# Replacements in a minibinder against the Obg OCT domain

The starting design is a 73-residue helical minibinder that lays its third helix across the OCT domain of the GTPase Obg from Lactococcus lactis subsp. lactis.

Starting design: MLEELAEAFDSADADEAERIAREIVRELRREGYSADRVRVLALVLSIYVTLKRQGRSTGHRFSLILRLLPPDQ

Target: GFEEEEKPFKVSRDDDGGWRLSGDKIERLFIMTNFDHDESVMKFARQMRAMGVDETLRSMGAKDGDYVRIQKFEFEFVD

Folding the sequences together gives this model.
């Protein structure tokens, strides 16, 4: 049945067809990441993957080359 | 060959870096990196392209990360 399970993020579509990640947990991780520090960027990438971002986007129909956004960041989905 | 691509990526502007990033992903697969590592590194590359478009990236950053993650053996 359904449950109270809270996903660490939500996926939606922007008006131009890009994918958007939102939600308190993933946005806090984004805000806390020091993108001027290479090890922090690597950690953020591993955290996004561990949260299942890649797999969720793929299950919703994301294709190689689609744009994915979180706040003001935009990056490319790689399948 | 991979190190040369990584150094080129670090030196490129955002548009060229995006093209080089696709070459890096292909080369990572050819070199035997696991699918998990390829996906993590591809995400890092995409983040760095975004930083370059925002004027926040400096050169040689991806090449340093790559030196710490050799192919699985």
């Amino acid at each position: 049945g359904f449950e109270e399970e809270e996903k660490p993020f939500k996926v939606s579509r922007d008006d131009d067809g890009g994918w958007r990640l939102s939600g308190d947990k993933i946005e806090r991780l984004f805000i806390m990441t020091n993108f001027d520090h290479d090890e922090s960027v690597m950690k953020f990438a591993r955290q996004m993957r561990a949260m299942g971002v890649d797999e969720t986007l793929r299950s919703m129909g994301a294709k190689d080359g689609d744009y994915v956004r979180i706040q003001k960041f935009e990056f490319e989905f790689v399948d | 060959m991979l190190e040369e691509l990584a150094e080129a990526f670090d030196s490129a502007d955002a548009d060229e870096a995006e093209r080089i990033a696709r070459e890096i992903v292909r080369e990572l697969r050819r070199e035997g990196y696991s699918a998990d590592r390829v996906r993590v590194l591809a995400l890092v590359l995409s983040i760095y392209v975004t930083l370059k478009r925002q004027g926040r990236s400096t050169g040689h950053r991806f090449s340093l990360i790559l030196r710490l993650l050799p192919p699985d053996q």

Binder Leu43, Ile47 and Leu51 cover a hydrophobic surface that includes target Phe35, Met48, Phe73 and Phe75. Binder Ser46 and Thr50 hydrogen-bond to the backbone of a target strand, and charged residues line the rim. All structures and changes in binding are computational predictions, unconfirmed by measurement. Each design is made from, and compared with, the best so far, called the baseline.

## p.Ser46Ala, p.Gln54His, p.Arg56Ile, p.Arg61Pro

Predicted binding is far weaker with these four replacements. Binder Ser46 had bonded to the backbone of target Glu76, and binder Arg61 had paired with target Asp38. Alanine and proline cannot do the same, but the design finds no reliable placement, so the cause is uncertain.

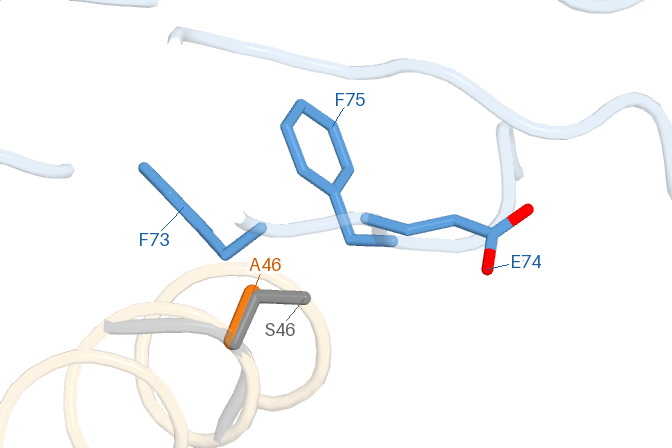
p.Ser46Ala near target Phe73, Glu74 and Phe75, with the old binder overlaid on the new pose (old side chain gray, new orange, target blue). The close-ups each come from a single predicted structure, whose polar contacts are dashed; only those that persist from model to model count as bonds in the text.

## p.Arg61Pro

Alone, p.Arg61Pro is predicted to be tolerated, though it is not kept. The salt bridge to target Asp38 disappears, while binder Gly59 and Leu64 gain contacts with that aspartate, possibly compensating.

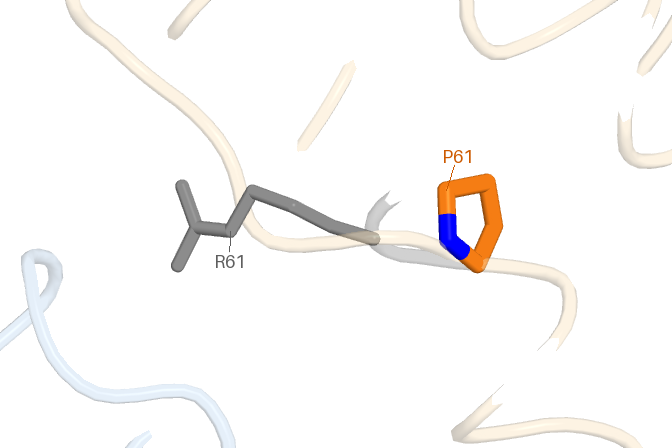
p.Arg61Pro, with the old binder overlaid on the new pose and no target residue close enough to draw.

## p.Gln54His

Predicted affinity is slightly lower with p.Gln54His. Glutamine grazes target Lys72 and Phe73, histidine only Lys72. Such marginal contacts offer little explanation.

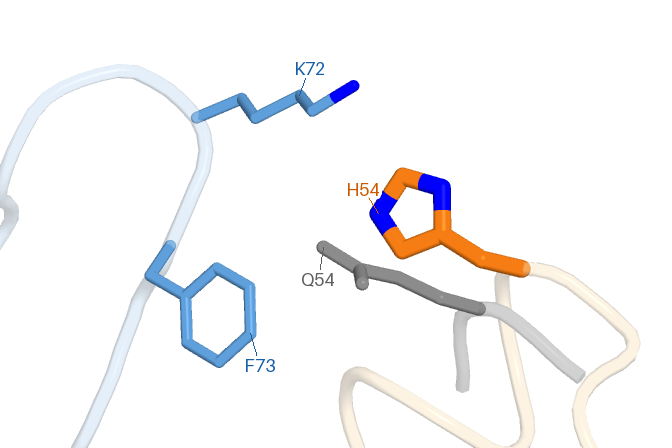
p.Gln54His beside target Lys72 and Phe73.

## p.Ala42Met, p.Ser46Asn, p.Arg61His

This trio leaves predicted binding about the same, and the baseline stands. Binder Asn46 preserves the backbone hydrogen bond to target Glu76, which the new methionine also reaches. The histidine gives up the salt bridge to target Asp38.

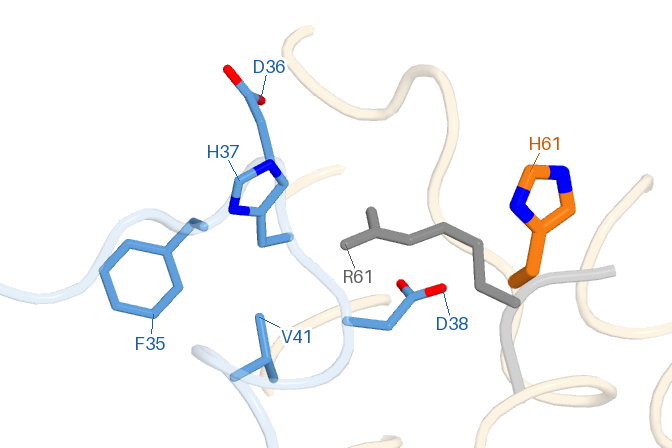
p.Arg61His near target Phe35, Asp36 and Asp38.

## p.Arg22His, p.Asp36Ser, p.Arg39Tyr, p.Ala42Phe

The modelled interaction is essentially unchanged by this set, which is not kept. Binder His22 and Ser36 trade salt bridges for hydrogen bonds to target Glu76 and Arg49, respectively. The tyrosine removes a positive charge near target Arg49 and Arg58, and the phenylalanine adds packing, so gains may offset losses.

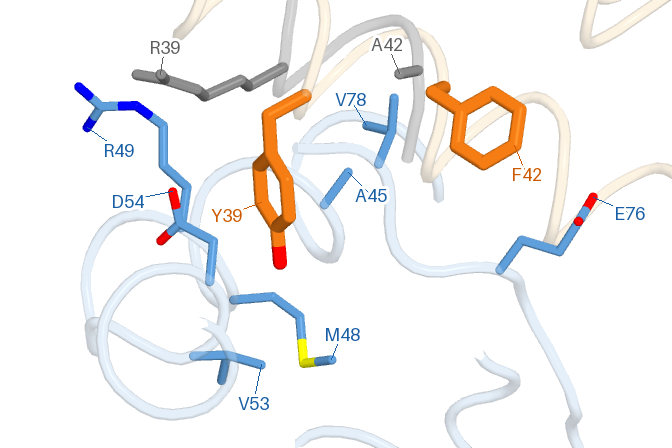
p.Arg39Tyr and p.Ala42Phe with target Arg49, Asp54, Glu76 and Val78.

## p.Arg39Glu

Predicted affinity is higher with p.Arg39Glu, and this design becomes the baseline. Arginine had placed a positive charge beside target Arg49 and Arg58, whereas glutamate forms salt bridges with both. Turning repulsion into attraction probably outweighs the nearby negative charge of target Asp54.

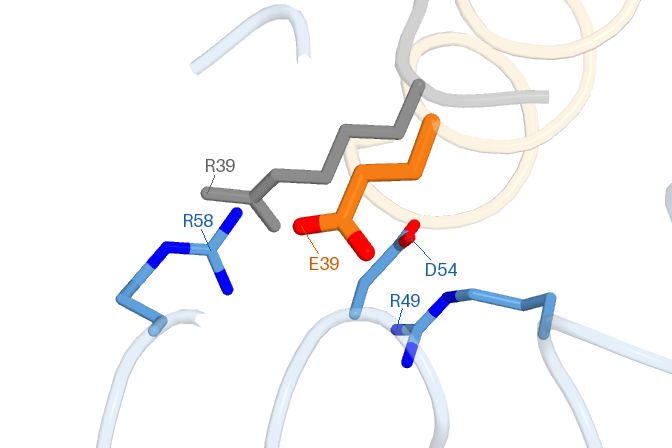
p.Arg39Glu among target Arg49, Asp54 and Arg58.

## p.Glu18Arg, p.Leu28Met, p.Glu39Arg

Together these replacements are predicted to be advantageous, and all are carried forward. Binder Arg18 forms a salt bridge with target Glu76, where two acids had been neighbors. The restored binder Arg39 again faces the target arginines but also pairs with target Asp79, and binder Met28 makes no lasting contact. Position 18 is a plausible source of the gain, though it is not isolated.

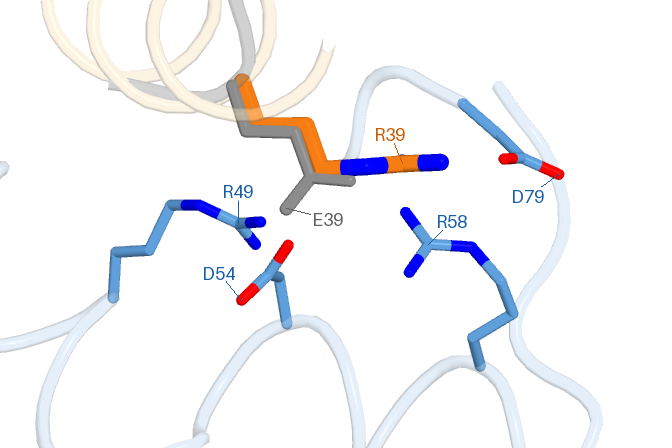
p.Glu39Arg with target Arg49, Asp54, Arg58 and Asp79.

## p.Arg37Glu, p.Val38Ile, p.Leu43Tyr, p.Val49Thr

Predicted affinity holds level with this combination, so the baseline stays. Binder Leu43 had rested on target Ala45; tyrosine also reaches target Met48, Arg49 and Phe75 and hydrogen-bonds to Asp54. The other replaced residues lie off the interface. Binder Ile47 and Leu51 lose some packing, perhaps cancelling the benefit.

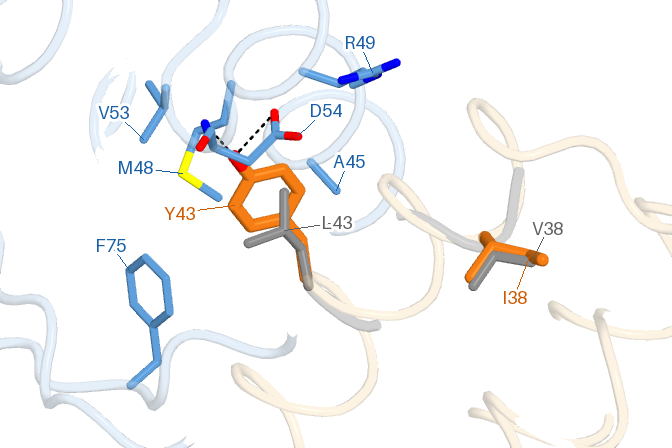
p.Leu43Tyr and p.Val38Ile, shown with target Ala45, Met48, Asp54 and Phe75.

## p.Asp36Arg, p.Leu41Ile, p.Gln54Arg, p.Arg61Lys

The modelled interaction gets weaker with these replacements. Binder Arg36 confronts target Arg49 with a like charge where aspartate had formed a salt bridge, a likely penalty. Binder Lys61 also loses the bridge to target Asp38, although binder Arg54 gains a hydrogen bond to the backbone of target Lys72.

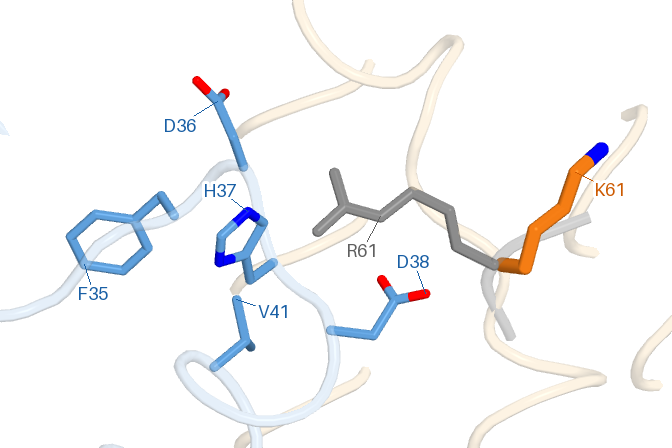
p.Arg61Lys near target Phe35, Asp36 and Asp38.

## p.Tyr48Met

The replacement p.Tyr48Met is predicted to be tolerated, without displacing the baseline. Tyrosine's hydrogen bond to target Asp38 and its packing against Val41 are lost. In the binder loop, His60 takes over from Arg61 in bonding to the backbone of target Phe35, suggesting an adaptable edge.

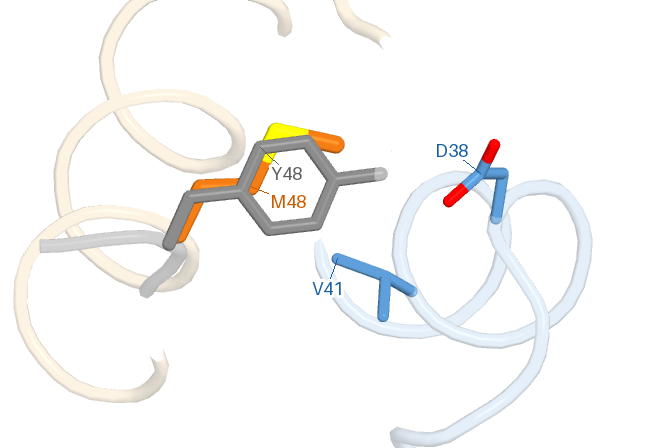
p.Tyr48Met beside target Asp38 and Val41.

## p.Arg18His, p.Val25Phe, p.Val40Trp, p.Ala42Met

Predicted binding is weaker for this design. Binder His18 hydrogen-bonds to target Glu76 but lacks arginine's salt bridge, and bulky binder Trp40 shifts its contacts from target Arg49 toward Met42 and Ala45. Either change could contribute.

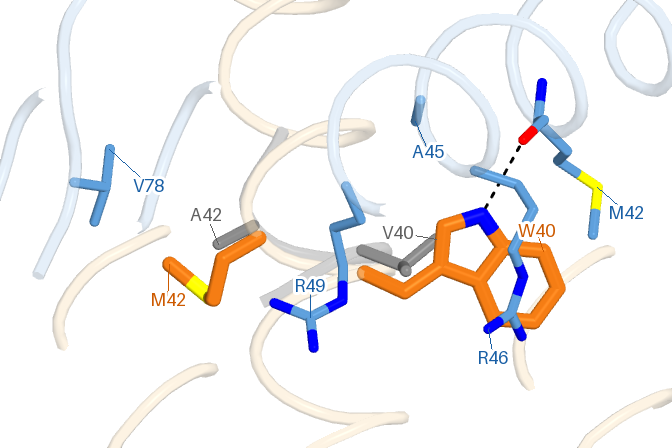
p.Val40Trp and p.Ala42Met with target Met42, Ala45, Arg46 and Val78.

## p.Leu43Tyr, p.Tyr48Met, p.Val49Thr, p.Leu68Asp

With these four, the modelled interaction gets stronger, and all enter the baseline. Binder Tyr43 again lays its ring against target Met48 and Phe75 and bonds to both side chain and backbone of target Asp54, suiting a hydrophobic site with a polar edge. Binder Met48 only brushes target Asp38, while binder Thr49 and Asp68 make no persistent contact. The contacts do not settle why this set outperforms the earlier tyrosine design.

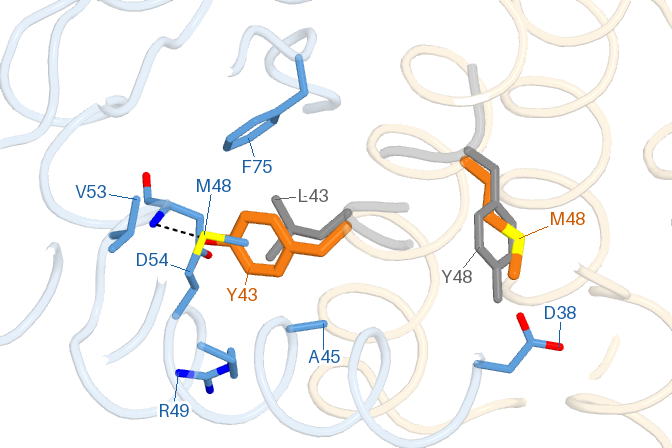
p.Leu43Tyr and p.Tyr48Met with target Asp38, Met48, Asp54 and Phe75.

## p.Tyr43Leu

The reversion p.Tyr43Leu makes predicted affinity slightly lower. Leucine still touches target Ala45, Met48 and Arg49 but loses Phe75 and the bonds to Asp54. Tyrosine therefore appears to help modestly in this background, and it stays.

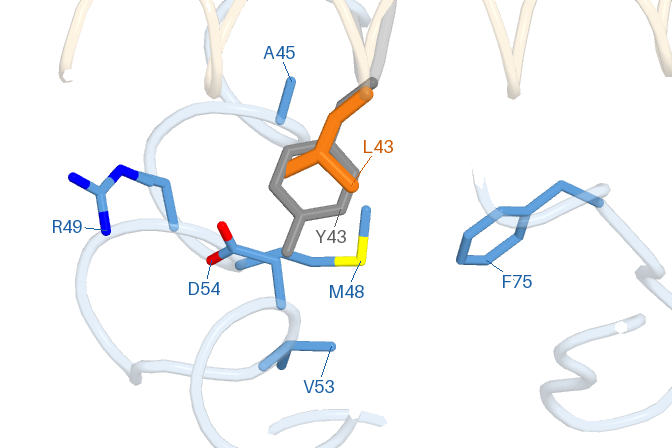
p.Tyr43Leu among target Ala45, Met48, Asp54 and Phe75.

## p.Tyr43Gly, p.Met48Tyr, p.Thr50Phe, p.His60Pro

This set is predicted to be severely damaging. Glycine vacates the tyrosine's site, binder Phe50 loses threonine's bond to the backbone of target Glu74, and binder Pro60 abandons target Phe35, Asp36 and Asp38. The restored bond from binder Tyr48 to target Asp38 apparently cannot compensate.

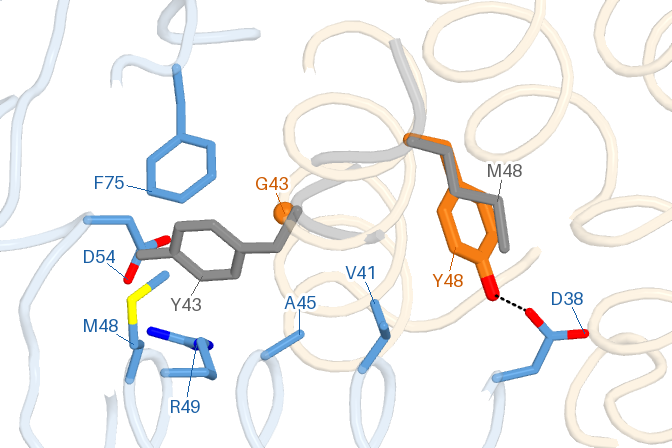
p.Tyr43Gly and p.Met48Tyr with target Asp38, Val41, Ala45 and Asp54.

## p.Asp36Arg, p.Tyr43Gly, p.Val44Phe, p.Gln54His

Predicted affinity is far lower with this combination. Binder Gly43 merely skims target Ala45, and binder Arg36 again opposes target Arg49. Lost packing and repulsion probably add up, despite binder Phe44 extending to target Asp38.

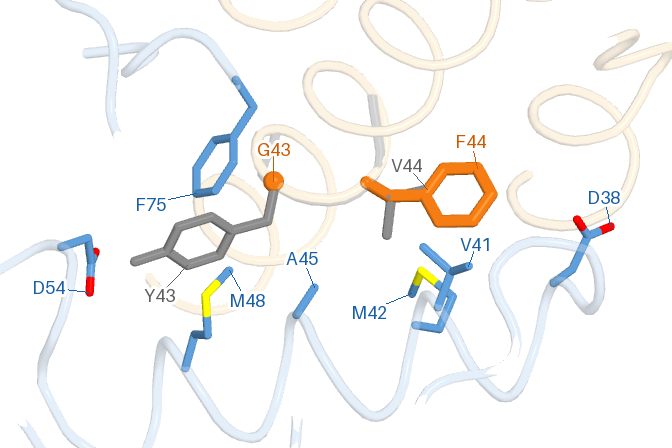
p.Tyr43Gly and p.Val44Phe with target Asp38, Val41, Met42 and Ala45.

## p.Asp36Phe, p.Ser46Gly, p.Arg56Glu, p.Gly59Ser

These replacements make the modelled interaction much weaker. Binder Phe36 touches target Arg49 without the former salt bridge, and binder Gly46 loses the hydrogen bond to target Glu76. Glycine may also loosen the helix, though no single cause is isolated.

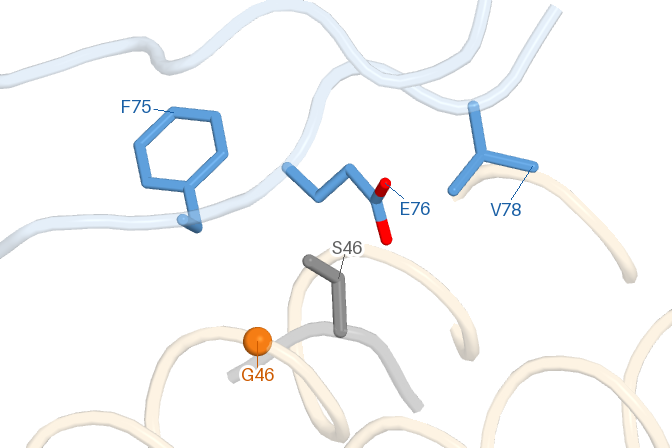
p.Ser46Gly beside target Phe75, Glu76 and Val78.

## p.Leu41Phe, p.Tyr43Gly, p.Ile47Leu, p.Arg61Lys

Here predicted binding is far weaker. Binder Leu47 leaves target Phe35 and reaches Ala45, Met48 and Phe75, which the tyrosine had covered, but cannot supply its hydrogen bonds. Binder positions 41 and 61 keep their contacts, making the glycine a likely contributor.

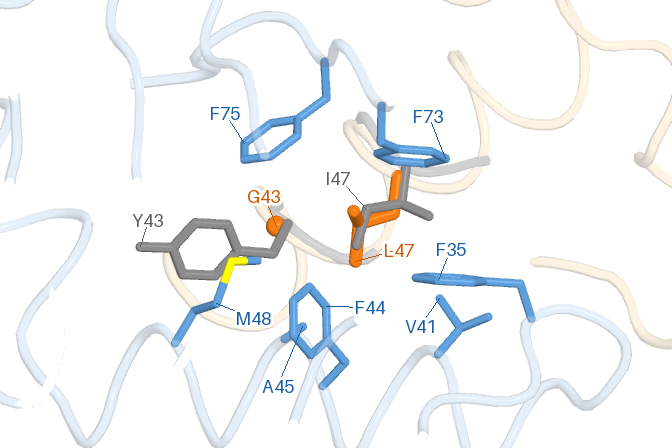
p.Ile47Leu and p.Tyr43Gly with target Phe35, Ala45, Met48 and Phe75.

## p.Val40Asp, p.Ala42Tyr, p.Tyr43Trp, p.Arg61Lys

This group is predicted to be strongly damaging. Binder Trp43 retains hydrophobic packing but makes no bond to target Asp54. Binder Asp40 pairs with target Arg49 yet loses valine's contacts with target Ala45 and Arg46, and binder Arg22 loses its salt bridges. These losses seemingly outweigh a new bond from binder Tyr42 to target Glu76.

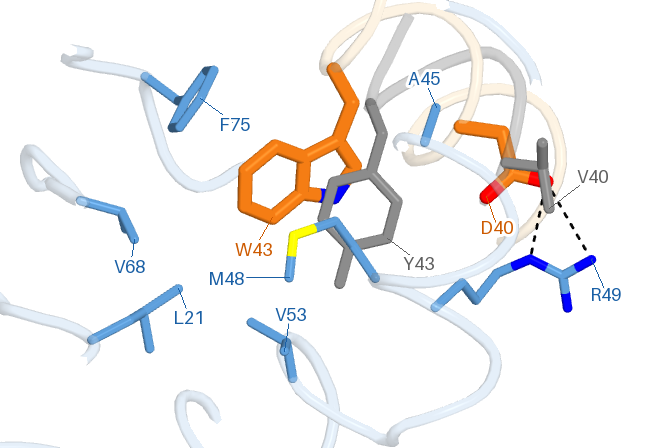
p.Tyr43Trp and p.Val40Asp with target Ala45, Met48, Arg49 and Phe75.

## The resulting design

The best design carries p.Glu18Arg, p.Leu28Met, p.Leu43Tyr, p.Tyr48Met, p.Val49Thr and p.Leu68Asp. Its predicted binding is far stronger than that of the starting design.

Final sequence: MLEELAEAFDSADADEARRIAREIVREMRREGYSADRVRVLAYVLSIMTTLKRQGRSTGHRFSLILRDLPPDQ

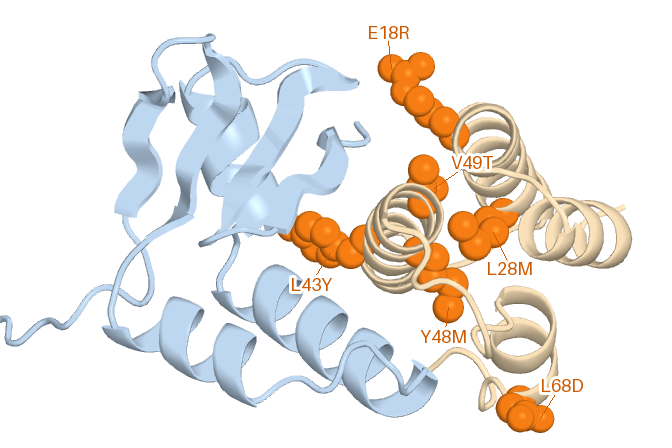
The final complex, with the target pale blue, the binder pale orange and side chains that differ from the start as orange spheres.

## What the predictions favor

The predictions favor a binder helix with hydrophobic Val40, Val44, Ile47 and Leu51 against the target's nonpolar face. At binder position 43, tyrosine adds bonds to target Asp54 and has a slight edge over leucine. Small polar side chains at binder positions 46 and 50 suit the backbone of the target strand.

At the rim, the models favor binder Arg18 and Arg22 near target Glu76, and binder Asp36 opposite target Arg49. Binder position 39 finds partners with either charge, although glutamate does better in the direct comparison, and positions 48 and 61 are forgiving. The binder features to avoid, all inferred from combined replacements, are glycine at 43 or 46, loss of the acid at 36, tryptophan at 40 or 43, aspartate at 40 and phenylalanine at 50.